Biochemist: The target is a ribosomal protein L7Ae/L30e/S12e/Gadd45 domain-containing protein from Eubacteriales.

Target sequence: MKNPKIDAYIGFAARSRNCLGGFTGVEGAIKSKKAKLVIGDVLLKENTREKLQRMCQMHGVPIIYLEEPGSAAGKHNNLCLAILDHGLAQAIRKAYEAQGVKHDGKDR

Starting nanobody, numbered sequentially along the chain: QVQLQESGGGLVQAGGSLRLSCAASGGTFSNYAMGWFRQAPGKEREFVAASGWSGGSTYYADSVRGRFTISRDNAKNTVYLEMNSLKPEDTAVYYCAATPYASRDYSNEEKYSFWGQGTQVTVSS

Co-folded model of the target and the binder:
């Protein structure tokens, strides 16, 4: 599901030089502790998704999955992004949780 | 790597209350969603409750909704499970778990990367 608020935050991150795209750039940002949030495309192939998840787990970096996050960043065909700014990462995370994830009778 | 340690388990009469704590160390706690799972003897481990990164989003299994409350204190790196109106069927080992992965389903134990060793809760009739 697309969320215009999240897309706007991603766009702002990209315009302010706080967003890296592509697996190599994201990997580097995770390992150098610059990545404050990783965003994967829901279309990521399973092997790539598992590698990204393991890196995020290893380095304690939050990760979410969205539809077409590369488009929101103006990074056509990039299937993963790293958000480098703490404040923007927090805003995206807050908006992501607010749209709700349905589990066994979720309460909010 | 984050390490998790549960405490607060014990023996309690049906209708009673317990508060479980799970202390986290070795990582940035606010980057993790936290969950509680439980496993009764002879049964598969099942989801109990989860707290998103901010603590404002909480999720419960239907069997505990209204009776259990999950909360977190990011300043103390601790997640809690307050259990009220306990029933004998709540008897289990309770596990705390953590994940940086929060895109879909907090009830899926496969998404949790770090696990505590568990604390026993026994509810007598």

Structural biologist: Every structure and outcome here is a model's prediction, untested by experiment.

Biochemist: How does the mutant Y32N/D105S compare with the starting nanobody?

Structural biologist: It underperforms in silico. Neither it nor the start has a reliable pose, so contacts cannot explain these CDR1 and CDR3 swaps. The start remains our reference.

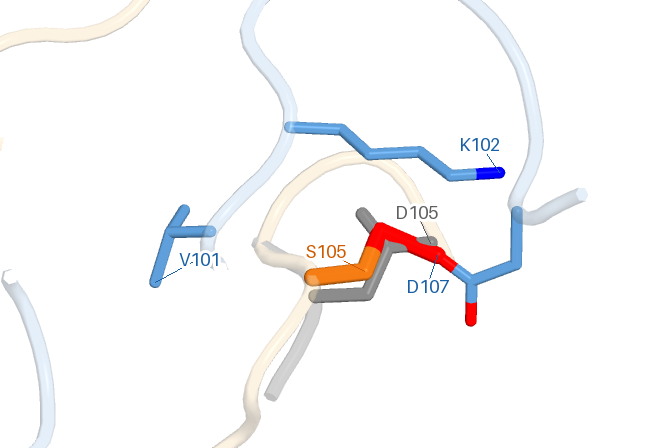
D105S near target V101, K102 and D107, with the old binder laid onto the new pose: old side chain gray, new orange, target residues blue. Throughout, dashed lines are the polar contacts of just the one model drawn; some don't hold up in repeat predictions, and the text doesn't count them.

Biochemist: What about Y101S, in CDR3?

Structural biologist: It comes out ahead in the prediction and becomes the reference. A credible pose emerges, with the serine grazing target Q53, I63 and Y65. A small side chain may let the loop settle where tyrosine is too bulky.

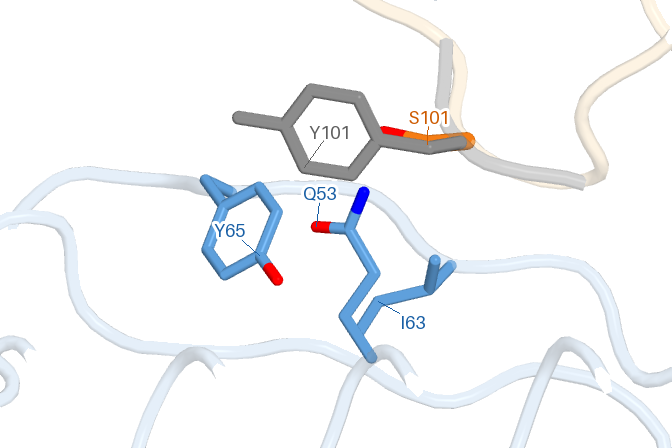
Y101S with target Q53, I63 and Y65.

Biochemist: And Y32F/R104A?

Structural biologist: The pair is computed to be unfavorable. Binder Y32 brushes target Q57 and G60, while phenylalanine, lacking the hydroxyl, rests against G60. Binder position 104 trades faint contact with target Q99 and G100 for faint contact with V101, K102 and H103. Neither change clearly explains the loss.

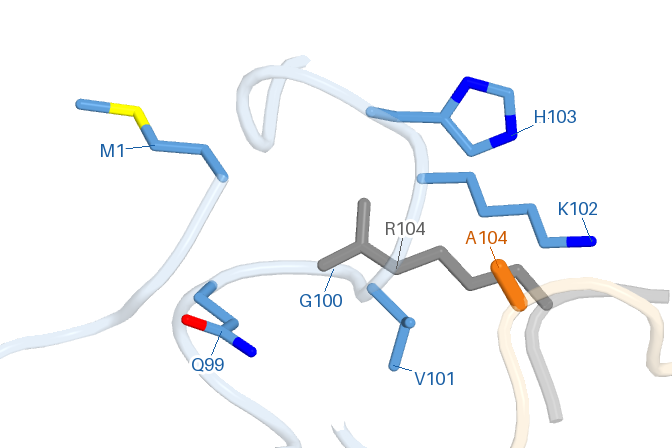
R104A with target Q99, G100, V101, K102 and H103.

Biochemist: What does G52Y do in CDR2?

Structural biologist: It is predicted to bind far more weakly. The glycine lies just within reach of target E97, and with tyrosine the pose becomes uncertain. There is probably no room for a ring.

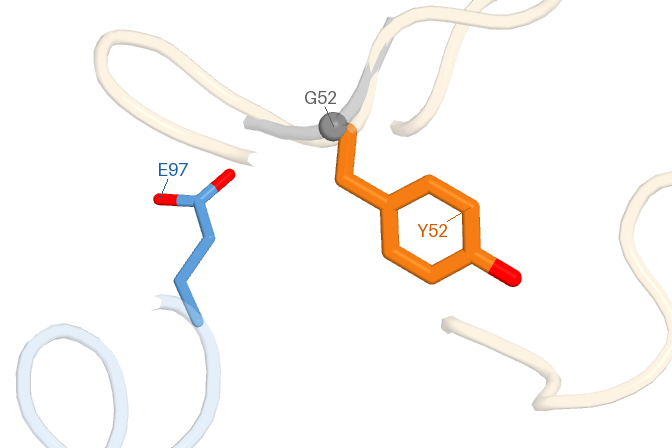
G52Y near target E97, with the mutant laid onto the earlier pose.

Biochemist: And S57R, in the same loop?

Structural biologist: That comes out behind in the prediction. The serine hydrogen-bonds to the backbone of target E97, whereas arginine leaves no dependable pose. A short hydroxyl side chain seems to suit this spot better than a long, charged one.

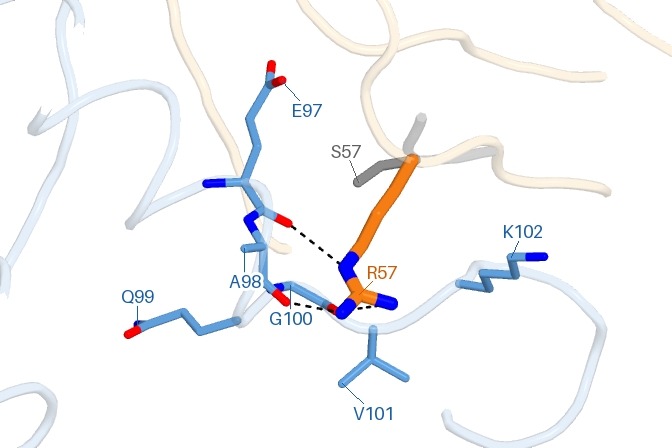
S57R with target E97 through K102.

Biochemist: How does N31F/W53Y fare?

Structural biologist: It underperforms badly in silico, with no trustworthy pose. In CDR1, N31 hydrogen-bonds to target R93 and the G60 backbone and leans on P62. In CDR2, W53 covers target P62, I64, R93 and E97, its backbone bonding to E97. Phenylalanine cannot make the amide's bonds and tyrosine offers less surface than tryptophan, so either could be responsible.

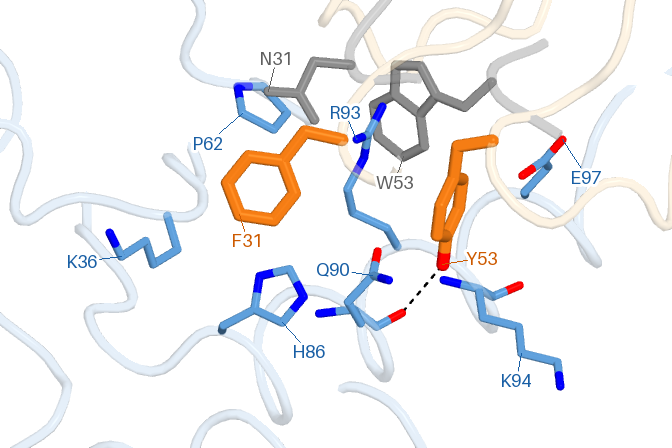
N31F/W53Y with target P62, H86, Q90, R93, K94 and E97.

Biochemist: And P100Y/S113L, both in CDR3?

Structural biologist: The prediction puts it far behind. Both original residues sit against target Q57, and P100 also makes a backbone-to-backbone hydrogen bond with target I63. The mutant has no clear placement, perhaps because larger side chains crowd the helix carrying Q57.

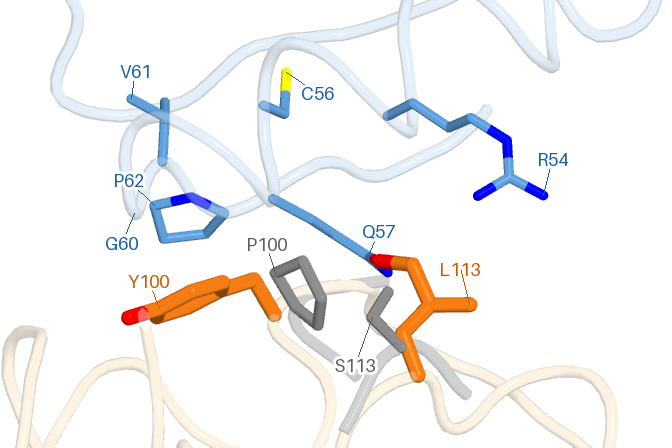
P100Y/S113L with target R54, C56, Q57, G60, V61 and P62.

Biochemist: What happens with W53R/P100Q?

Structural biologist: It is computed to be strongly unfavorable, and the pose is unresolved. The tryptophan over target P62 and I64 and the proline beside Q57 both become flexible and polar. That plausibly costs nonpolar packing and loop rigidity, though their shares cannot be separated.

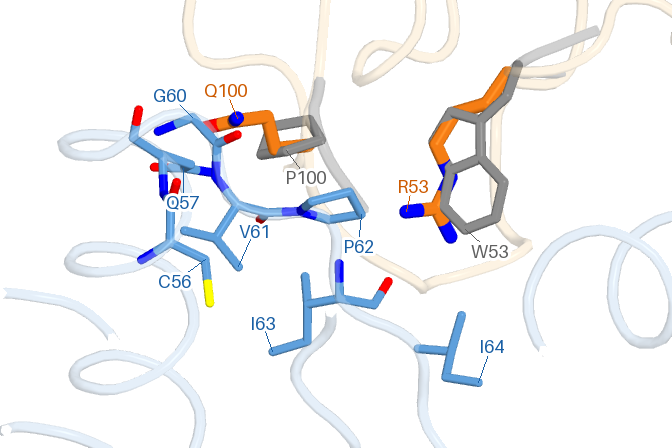
W53R/P100Q near target Q57, P62, I63 and I64, with the mutant laid onto the earlier pose.

Biochemist: And G56R/T58S, in CDR2?

Structural biologist: Predicted binding is much weaker, without a convincing pose. G56 only skims target V101, and T58 skims D107 and R108. Such light contacts explain little, though the turn may need glycine's flexibility.

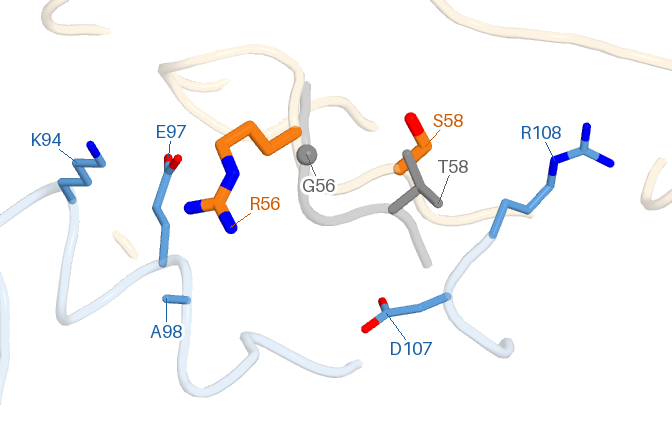
G56R/T58S with target K94, E97, A98, D107 and R108.

Biochemist: What about T58R alone?

Structural biologist: It comes out level in the prediction, so the reference stays. Arginine keeps only the faint contact with target R108, suggesting a tolerant edge position. Elsewhere, binder K111 approaches the like-charged target R49.

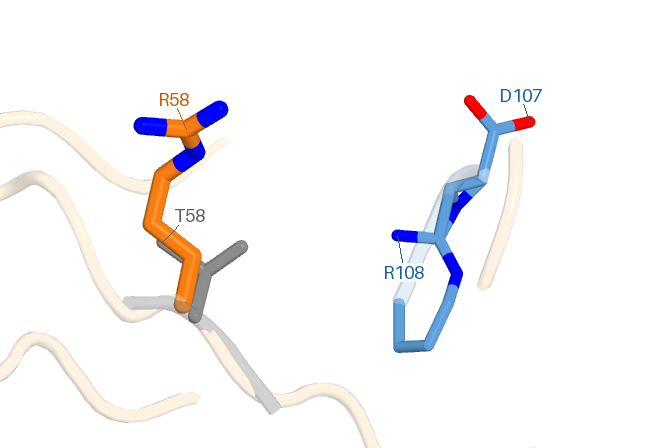
T58R with target D107 and R108.

Biochemist: And its neighbor, Y59F?

Structural biologist: Again, the computed outcome is about the same, and we keep tyrosine. The ring goes from brushing target G100 and D107 to brushing V101. The pose shifts and binder R65 loses its salt bridge to target D107, so neither that bridge nor the hydroxyl appears essential here.

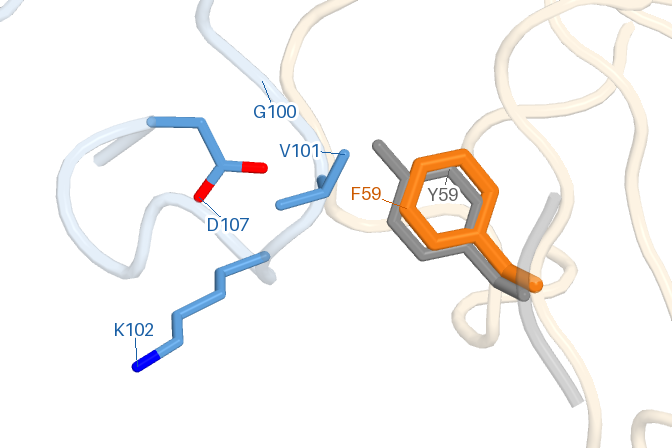
Y59F with target G100, V101, K102 and D107.

Biochemist: How about W53E/R104M?

Structural biologist: It underperforms by a wide margin in silico, with no reliable pose. R104 only grazes target Q99 and G100, but glutamate would replace W53's broad packing with a negative charge beside target E97. Every mutant replacing W53 has fallen far behind, though each carries a second swap.

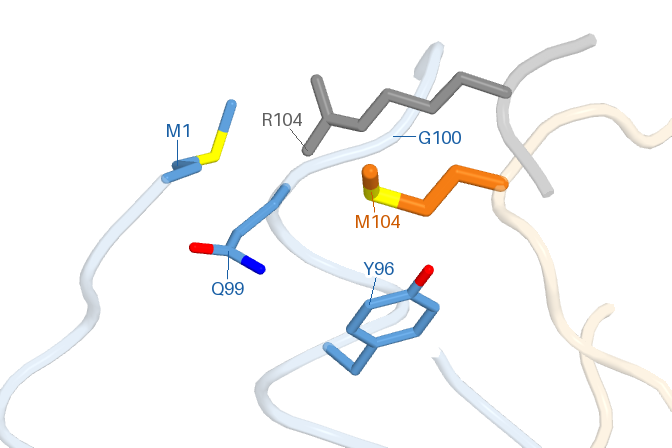
R104M with target M1, Y96, Q99 and G100.

Biochemist: What does A102L/S113P do in CDR3?

Structural biologist: It is predicted to bind much more tightly and becomes the reference. Leucine keeps alanine's packing and backbone hydrogen bond with target Y96 and reaches V101, while giving up a backbone bond to I63. Proline rests on target Q57, as serine did. Binder W53 gains packing on Y96 and S57 gains hydrogen bonds to E97, though binder R65's salt bridge to D107 goes. Better nonpolar coverage around Y96 may help, but neither swap is tested alone.

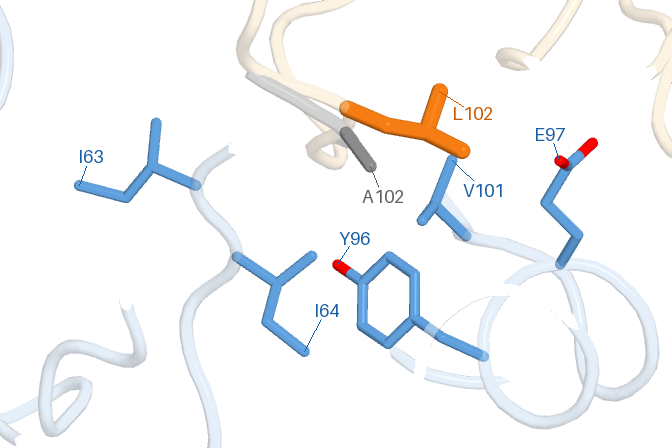
A102L with target I63, I64, Y96, E97 and V101.

Biochemist: And P113G on top of that?

Structural biologist: It outperforms in silico, giving a new reference. Proline's packing on target Q57 gives way to a hydrogen bond from the glycine backbone, which has the amide hydrogen proline lacks. Binder Y32 now packs on Q57 and bonds to the Q57 and G60 backbones. Binder S57 loses some contact with E97, and P100 its backbone bond to I63, but a closer fit around Q57 seems to outweigh that.

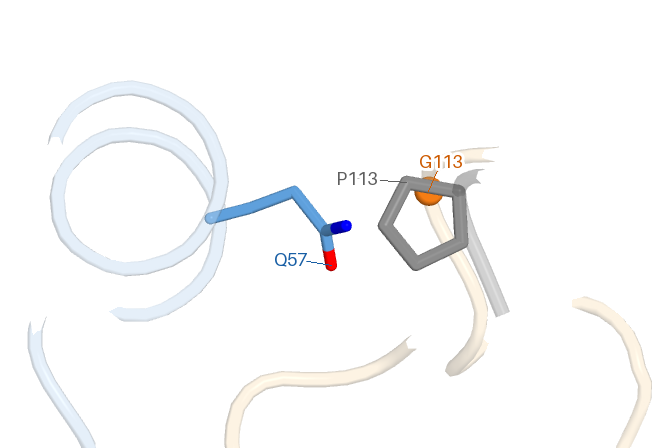
P113G with target Q57.

Biochemist: How does S101M/R104Y compare?

Structural biologist: It falls behind in the prediction. Methionine trades serine's hydrogen bond to the target I63 backbone for packing on Q53, I63 and Y65. Tyrosine trades R104's backbone pairing with target D104 for packing and a backbone bond with H103. Binder P100 and L102 gain backbone bonds to I63, but Y32 loses its Q57 packing and G60 bond. The gains apparently do not compensate.

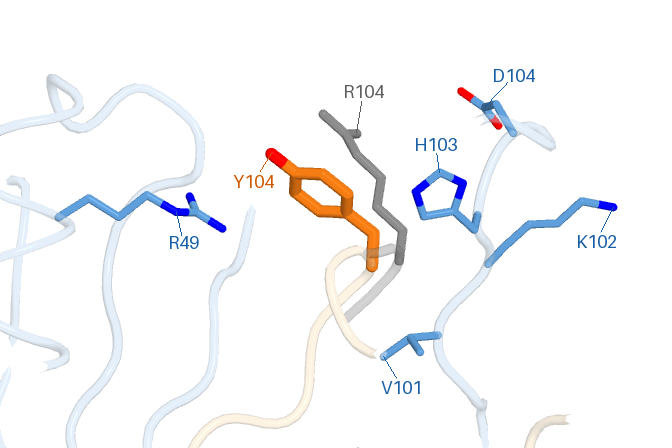
R104Y with target R49, V101, K102, H103 and D104.

Biochemist: And S101T/S103T?

Structural biologist: Those two added methyl groups are computed to be highly unfavorable. T101 packs on target I63 and Y65 but lacks serine's hydrogen bond. Position 103 goes from skimming target R49, Y96 and V101 to pressing on Y65. Binder L102 gains packing, yet Y32 loses the same contacts as before, and Y59 its bond to the target V101 backbone. Branched side chains may nudge CDR3 enough to unseat the other loops.

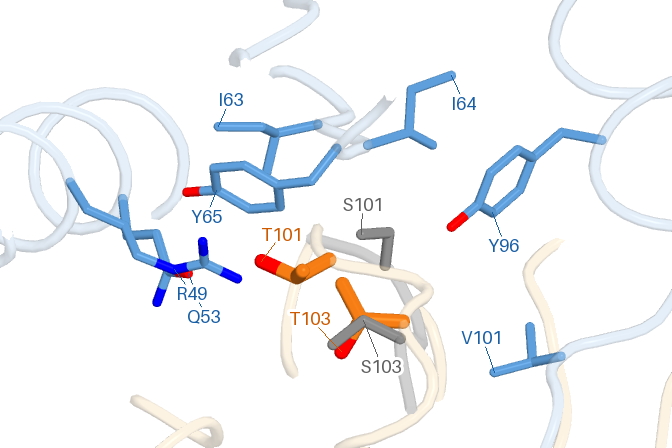
S101T/S103T with target R49, Q53, I63, Y65, Y96 and V101.

Biochemist: What about S107A, further along CDR3?

Structural biologist: Predicted binding is essentially unchanged, and serine stays. Alanine keeps the packing on target H103 without the hydrogen bond, suggesting that this bond adds little.

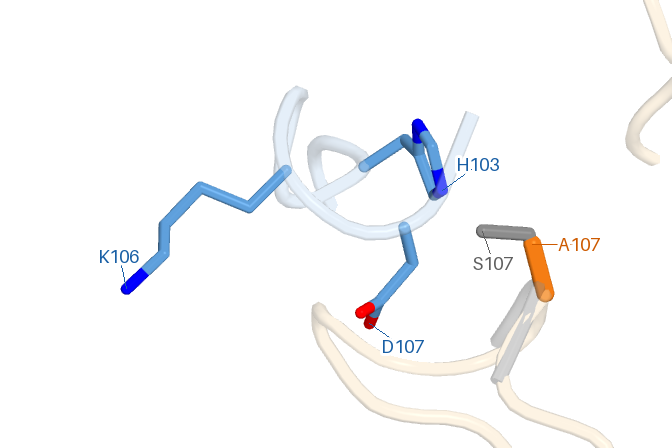
S107A with target H103, K106 and D107.

Biochemist: And A98M/P100W?

Structural biologist: It comes out far behind in the prediction, with no settled pose. The A98 backbone bonds to target Q57, while P100 nestles among Q53, C56, Q57, P62 and I63. That snug site probably cannot take tryptophan, though methionine could also disturb the base of CDR3.

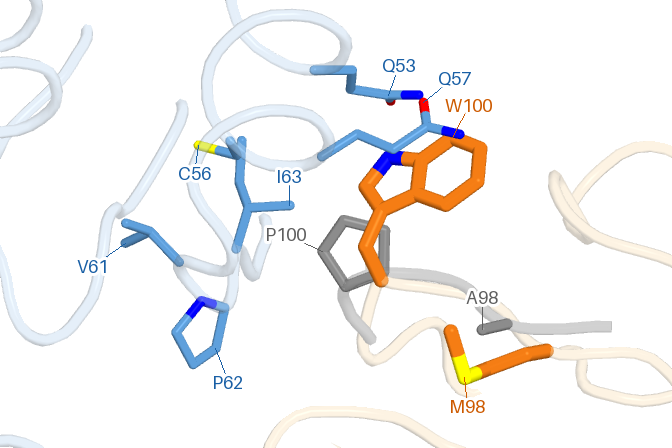
A98M/P100W with target Q53, C56, Q57, V61, P62 and I63.

Biochemist: How does S54D/Y106K do?

Structural biologist: It is predicted to bind more weakly. In CDR2, S54 hydrogen-bonds to target E97 through both backbone and side chain, whereas aspartate sets a like charge beside it. In CDR3, Y106 lies against target V101 and H103, but lysine finds no lasting contact. The pose shifts, and although binder S57 gains contact with E97, W53 loses its hold on Y96 and E97. Repulsion and lost ring packing could both contribute.

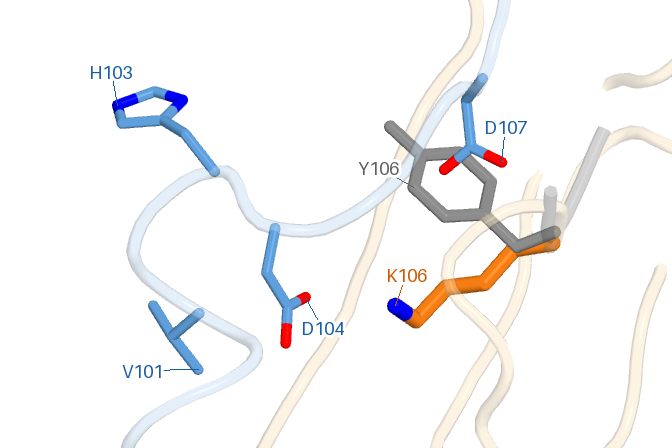
Y106K with target V101, H103, D104 and D107.

Biochemist: Which design is best overall?

Structural biologist: The one carrying Y101S/A102L/S113G. It far outperforms the start in silico and has a confidently predicted interface.

Final sequence: QVQLQESGGGLVQAGGSLRLSCAASGGTFSNYAMGWFRQAPGKEREFVAASGWSGGSTYYADSVRGRFTISRDNAKNTVYLEMNSLKPEDTAVYYCAATPSLSRDYSNEEKYGFWGQGTQVTVSS

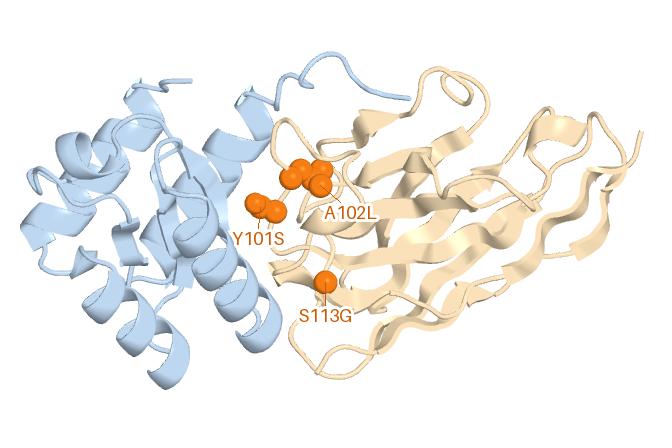
The final complex, target pale blue and binder pale orange, with side chains that differ from the start as orange spheres.

Biochemist: So what does this target want from a binder?

Structural biologist: The predictions favor compact residues around target Q57 and I63: proline at binder 100, serine at 101, and glycine at 113, whose backbone bonds to Q57 as A98's does. Beside them, binder N31 and Y32 supply hydrogen bonds to target R93 and the Q57 and G60 backbones.

Across target P62, I64 and Y96, they favor the broad ring of binder W53, with small, neutral hydrogen-bonders at 54 and 57 facing E97. Leucine at binder 102 and tyrosine at 106 suit the stretch from target Y96 to H103, although the evidence comes from paired swaps. Binder positions 58, 59 and 107 tolerate the swaps tried.

They disfavor bulk at binder 52 and 101 and arginine at 57. With less certainty, they also argue against large residues at 100, branching at 101 and 103, replacing W53, and negative charge beside target E97.